# Fitting a minibinder to a Pseudomonas DUF416 protein

The target, a DUF416 family protein from Pseudomonas: MPRAQAGLFCLLAAERLVPVYRAFSEKYRSGTDVNAEVLELLFQQVGRWHGLPLQALHQRLYEAIPDTQDFSDELADQAQCAVIGTCYCIEYLLSGEPDKARWAVGKVLEAIDVLDEPLEQEIAHELAWCSRLLELLECREQDDPRSIARLRWDNQQHCVPVVASNGQ

The starting minibinder, 63 residues long: RRRYLSPEELHRSAAYQEISRRLRRRLLSVDPDFARFFRVFPRFFGLDPSFEFYGVSFEELLR

The site is mostly helical. The binder's second helix faces the target's acidic Glu110, Asp113 and Glu120, while its third lays phenylalanines against a hydrophobic surface that includes target Phe9, Leu127 and Leu134. The binder's N-terminal stretch lies near target Tyr62 and Tyr88.

All structures and binding outcomes here are computed predictions, not measurements. Each variant is built on and compared with the current lead, the best design so far.

## The second and third helices

Q: Does the Arg26→Ala, Phe53→His variant bind less well than the starting design?

A: Yes, far less well, by prediction. In the starting design, Arg26 forms salt bridges with target Asp113 and Glu120, and Phe53, in the C-terminal loop, rests on target Arg102 and Gly106. The variant cannot be placed reliably, and either the lost charge or the more polar ring could be responsible.

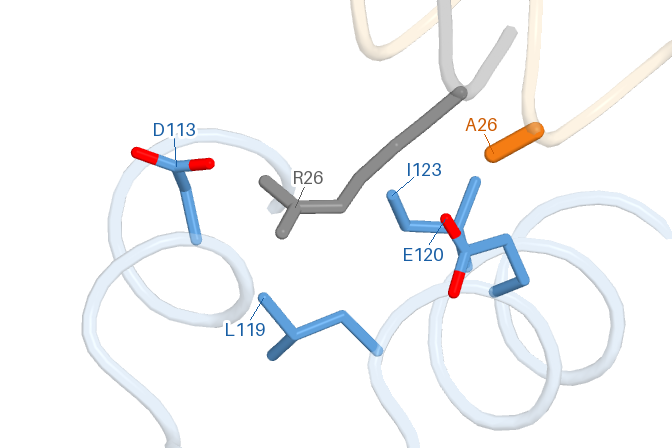
Arg26→Ala overlaid on the earlier pose, with the old side chain gray, the new one orange, and target Asp113, Leu119, Glu120 and Ile123 blue. Here and below, any dashes link polar atoms that lie close in one sampled model; only those that persist from model to model count as bonds in the text.

Q: Would the binder bind better or worse after Phe44→Met and Phe45→Gly?

A: Much worse, the prediction suggests. These third-helix rings cover a broad patch, Phe44 against target Ala6, Leu134 and Leu137, and Phe45 against target Phe9, Tyr92, Pro98 and Ala101. No dependable bound arrangement emerges without them. Glycine offers no side chain to bury and can loosen a helix, which may contribute.

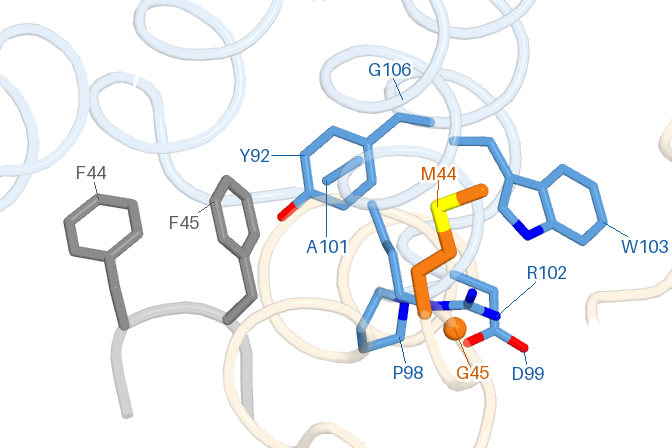
Phe44→Met and Phe45→Gly overlaid on the earlier pose, with target residues including Tyr92, Pro98 and Ala101.

Q: A basic question: what do Arg26→Val and Phe44→Met do to affinity?

A: They leave predicted affinity about the same, so the starting design stays. Val26 touches target Glu120 but forms no salt bridges. Met44 keeps the ring's packing partners, losing a backbone hydrogen bond to target Arg3. This tolerance points toward His53 and Gly45 as the likelier causes of the earlier losses, though neither is tested alone.

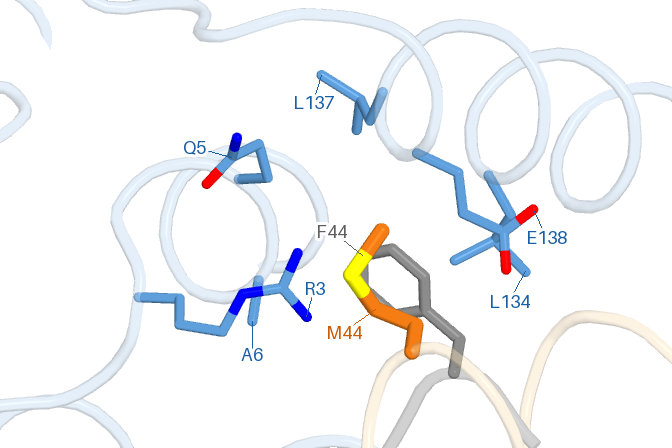
Phe44→Met among target Arg3, Gln5, Ala6, Leu134, Leu137 and Glu138.

Q: Would one anticipate weaker binding with Arg22→Thr, Val40→Lys and Phe41→Leu?

A: Yes, far weaker binding is predicted. In the current lead, Arg22 pairs with target Asp113, Val40 touches target Leu134 and Glu135, and Phe41 nestles among target Phe9, Ala101, Arg102 and Leu134. The variant's placement is uncertain. It removes a charge partner and reshapes the hydrophobic face at once, so the blame cannot be divided.

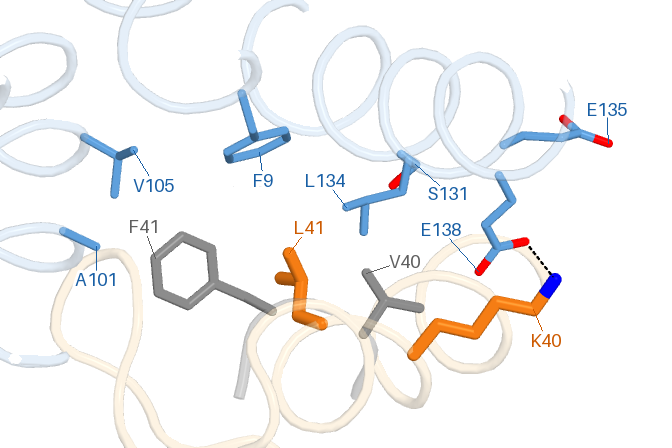
Phe41→Leu and Val40→Lys near target Phe9, Ala101, Leu134 and Glu135.

## The N-terminal stretch and the acidic patch

Q: Can the His11→Arg, Ile19→Gln variant out-bind the current lead?

A: Yes, it is predicted to, and both substitutions carry forward. Neither original residue holds a consistent contact. Arg11, in the first helix, now hydrogen-bonds to target Tyr88 and leans on Trp103. Gln19, in the second, hydrogen-bonds to target Asp113 and the Glu110 backbone. Both bring polar groups within reach of partners, so either may supply the gain.

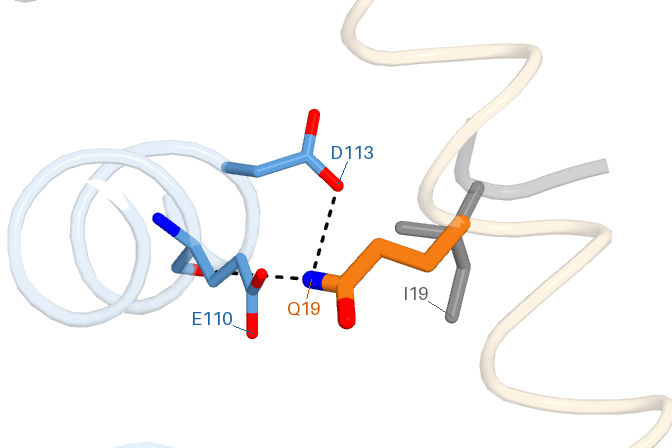
Ile19→Gln beside target Glu110 and Asp113.

Q: Suppose someone swaps in Tyr4→Lys and Ser29→Ala. Is that an upgrade?

A: Yes, a predicted upgrade, and this becomes the current lead. In the N-terminal loop, Tyr4's backbone hydrogen bond to target Asp67 gives way to bonds from Lys4 to the target backbone at Tyr62, Glu63 and Ile65. Lysine's amino group suits exposed carbonyls, a plausible source of the gain. Binder residue 29 only grazes target Glu120, before and after.

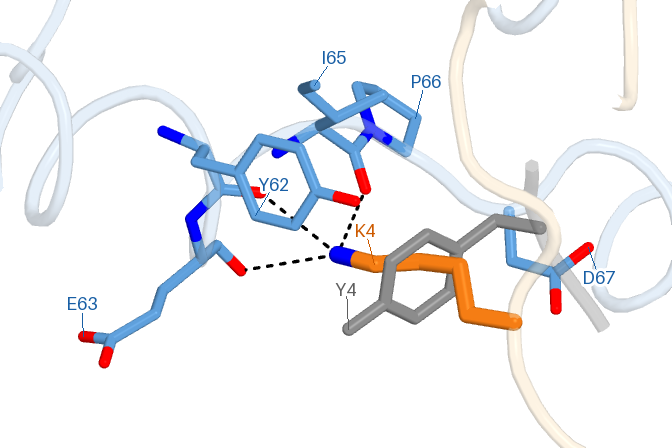
Tyr4→Lys beside target Tyr62, Glu63, Ile65, Pro66 and Asp67.

Q: Does the Gln19→Arg variant bind less well than the current lead?

A: Yes, modelled binding weakens, and Gln19 stays. Arginine gains a salt bridge with target Glu110 but gives up the hydrogen bonds to that residue's backbone and to target Asp113. Even on an acidic patch, a well-placed neutral amide can apparently be worth more than a positive charge.

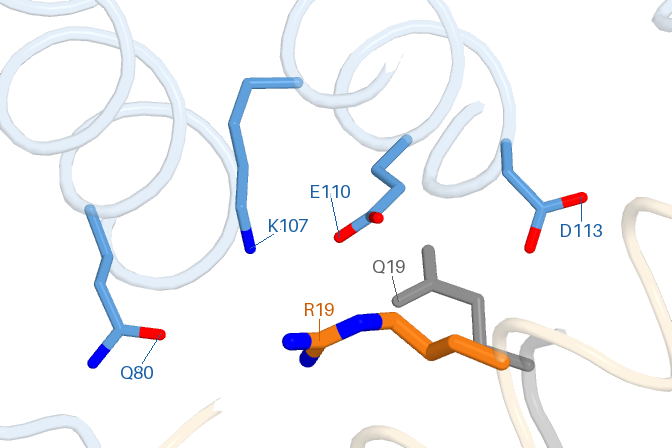
Gln19→Arg with target Gln80, Lys107, Glu110 and Asp113.

## Across the helical face

Q: Would the binder bind better or worse after Val40→Ala?

A: Neither: predicted binding is similar, and Val40 stays. Alanine still reaches target Leu134 but no longer Glu135, while binder Phe37 picks up a contact with the same leucine. Valine's extra bulk seems dispensable.

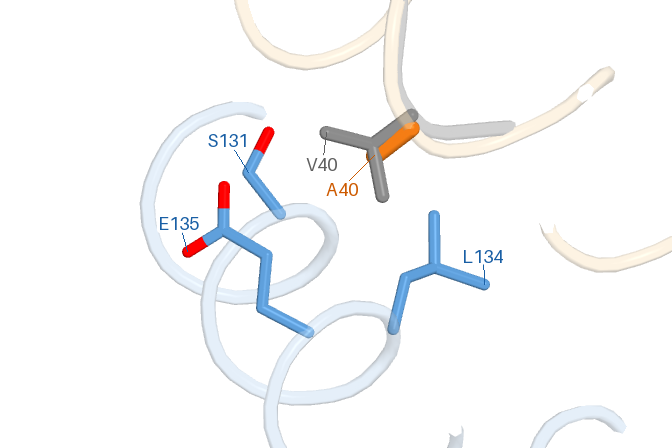
Val40→Ala beside target Ser131, Leu134 and Glu135.

Q: What do Pro7→Leu, Leu23→Val and Asp33→Ala do to affinity?

A: They raise computed affinity, and all three join the current lead. Leu7 keeps proline's contact with target Ile84 but drops Tyr62, which now hydrogen-bonds to the backbone of binder Leu5. Val23 retains target Glu110 and Asp113 but loses Leu109. Ala33 adds target Leu127 to an existing contact with Ala124. Removing a charge beside those nonpolar residues may help, but no substitution is isolated.

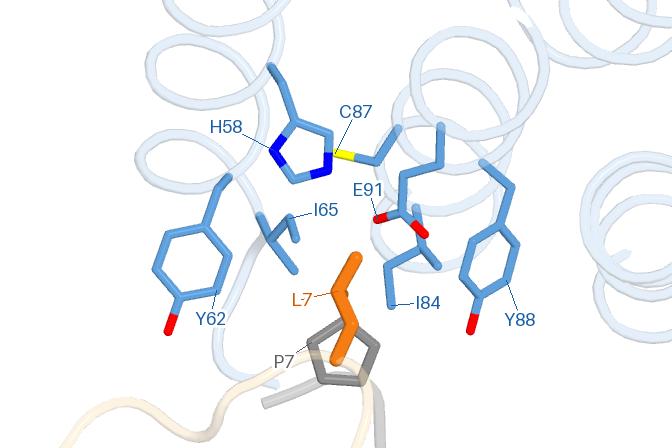
Pro7→Leu with target residues including Tyr62, Ile84 and Tyr88.

Q: Would one anticipate weaker binding from Gln19→Arg, Ala29→Arg and Ala33→Pro?

A: No, comparable binding is expected, and the current lead stands. Arg19 trades glutamine's hydrogen bonds for a salt bridge with target Asp77, while sitting near the target's similarly charged Lys107. Arg29 adds a salt bridge with target Glu120, and Pro33 loses target Leu127. The new pairing at position 29 may offset a cost at 19.

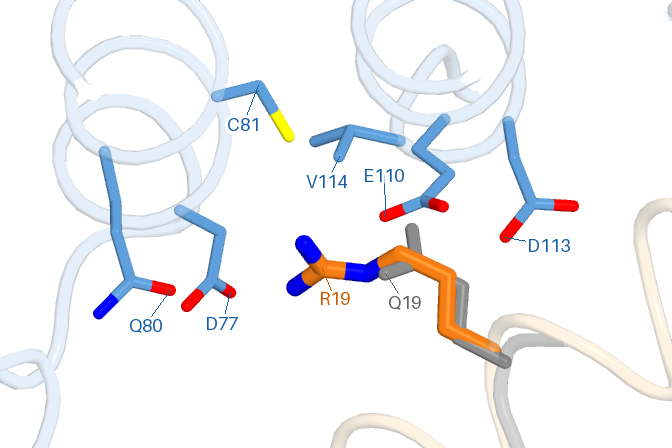
Gln19→Arg with target residues including Asp77, Glu110 and Asp113.

Q: Can the Phe37→Gln, Phe45→Ile variant out-bind the current lead?

A: No, it is predicted to fall far short. Phe37 lies against target Val105, Leu127 and Cys130, whereas Gln37 finds no lasting partner. Ile45 keeps target Phe9 and Ala101, but exchanges packing against Tyr92 for a backbone hydrogen bond. Lost hydrophobic burial at position 37 looks the likelier cause, though Ile45 may share it.

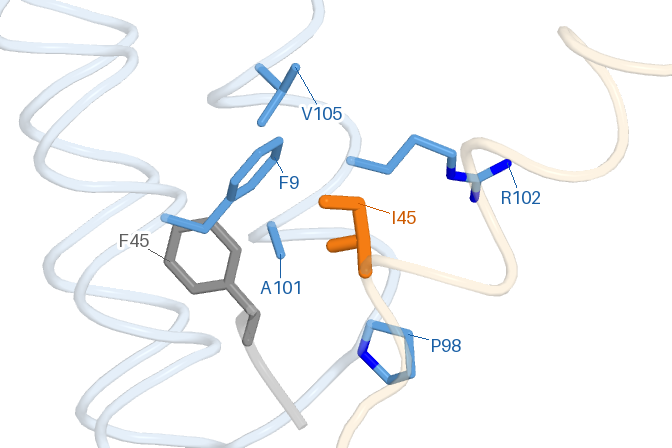
Phe45→Ile, with the old binder overlaid on the new pose, near target Phe9, Pro98, Ala101, Arg102 and Val105.

## The C-terminal loop and the helices

Q: Suppose Arg36→His and Tyr54→Met go in. Is that an upgrade?

A: No, a large predicted downgrade. In the third helix, His36 replaces a salt bridge to target Glu135 with a hydrogen bond. In the loop, Met54 still touches target Gly106 and Glu110 but lacks tyrosine's hydrogen bonds to them. Binder Tyr16 and Gln19 also lose hydrogen bonds to the acidic patch, suggesting a wider disturbance.

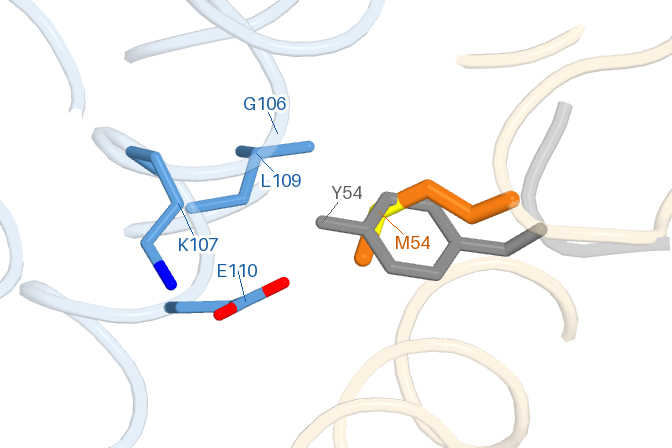
Tyr54→Met beside target Gly106, Lys107, Leu109 and Glu110.

Q: Does the Pro42→Leu variant bind less well than the current lead?

A: No, it is predicted to bind better, and Leu42 is kept. Neither residue makes steady contact with the target, so direct contacts do not explain the gain. Replacing a proline may let the third helix settle more favorably. Other contacts do shift: binder Phe37 trades target Val105 for Leu134, and binder Phe51 reaches target Pro98.

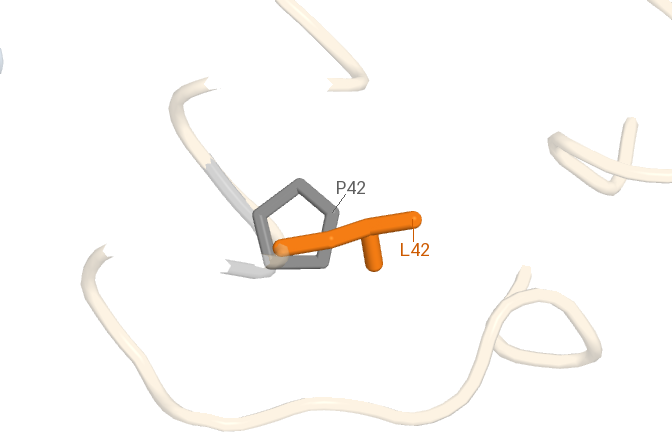
Pro42→Leu, with no target residue near enough to draw.

Q: Would binding be better or worse after Ala33→Glu and Tyr54→Phe?

A: Neither: it is expected to be similar, so the current lead holds. Glu33 touches target Ala124 and Leu127, as alanine does. Phe54 stays against target Gly106 and Glu110 without tyrosine's hydrogen bonds. The hydroxyl thus appears optional, and the earlier loss with Met54 may reflect the missing ring or the accompanying His36.

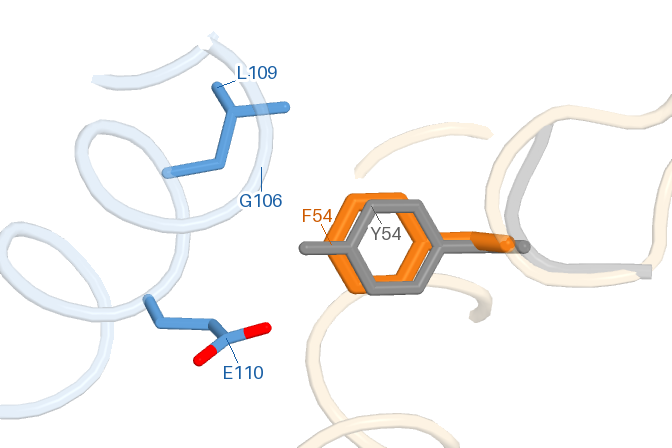
Tyr54→Phe beside target Gly106, Leu109 and Glu110.

Q: Put simply, what does Tyr16→Gly do to affinity?

A: It leaves predicted affinity about where it is, and Tyr16 stays. This second-helix tyrosine touches and hydrogen-bonds to target Glu110, while glycine does neither. The contact may be redundant, since binder Gln19 and Tyr54 also engage that glutamate.

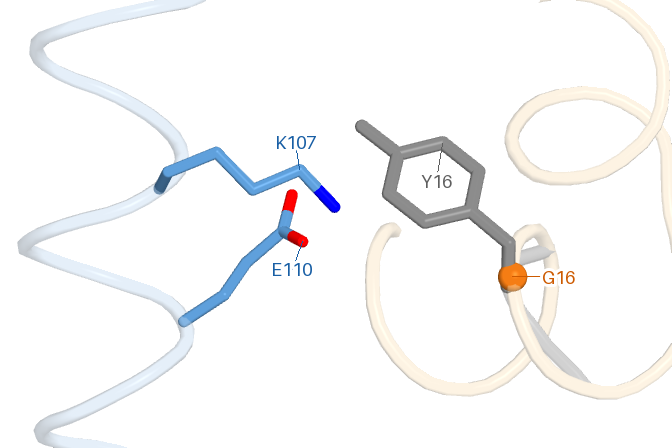
Tyr16→Gly near target Lys107 and Glu110.

Q: Would one anticipate weaker binding with Ala33→Phe and Phe44→Ile?

A: No, the prediction is for comparable binding, and neither is adopted. Ile44 keeps target Leu134 and Glu138 but loses Arg3, Gln5, Ala6 and Leu137. Phe33 adds target Ala128 to alanine's contacts. Extra packing at one end of the helix may balance less at the other, or both positions may simply be tolerant.

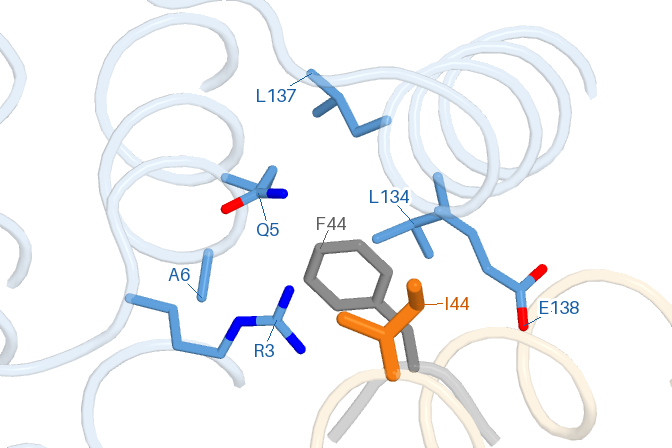
Phe44→Ile among target Arg3, Gln5, Ala6, Leu134, Leu137 and Glu138.

## The whole interface

The best design carries Tyr4→Lys, Pro7→Leu, His11→Arg, Ile19→Gln, Leu23→Val, Ser29→Ala, Asp33→Ala and Pro42→Leu. It is predicted to bind far better than the start, with a confidently modelled interface.

Its sequence: RRRKLSLEELRRSAAYQEQSRRVRRRLLAVDPAFARFFRVFLRFFGLDPSFEFYGVSFEELLR

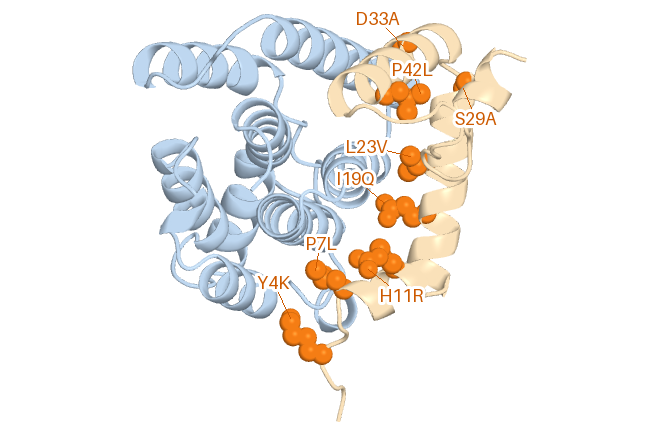
The final complex, with the target pale blue, the binder pale orange and side chains that differ from the start as orange spheres.

The predictions favor a hydrophobic third helix, with binder Phe37, Phe41 and Phe45 covering the surface around target Phe9, Leu127 and Leu134. They also favor keeping Phe53, an aromatic ring at 54, and the salt bridges from Arg22 and Arg36. The large losses behind this advice all involve combined substitutions, so each residue's importance is inferred.

Around that core, the favored binder has well-placed hydrogen-bond donors at Lys4, Arg11 and Gln19, and leucine at 42. Binder positions 16, 26, 33, 40 and 44 accept at least some replacements with little predicted change. The predictions argue against stripping the core's rings, keeping proline at 42, or trading Gln19's hydrogen bonds for charge alone.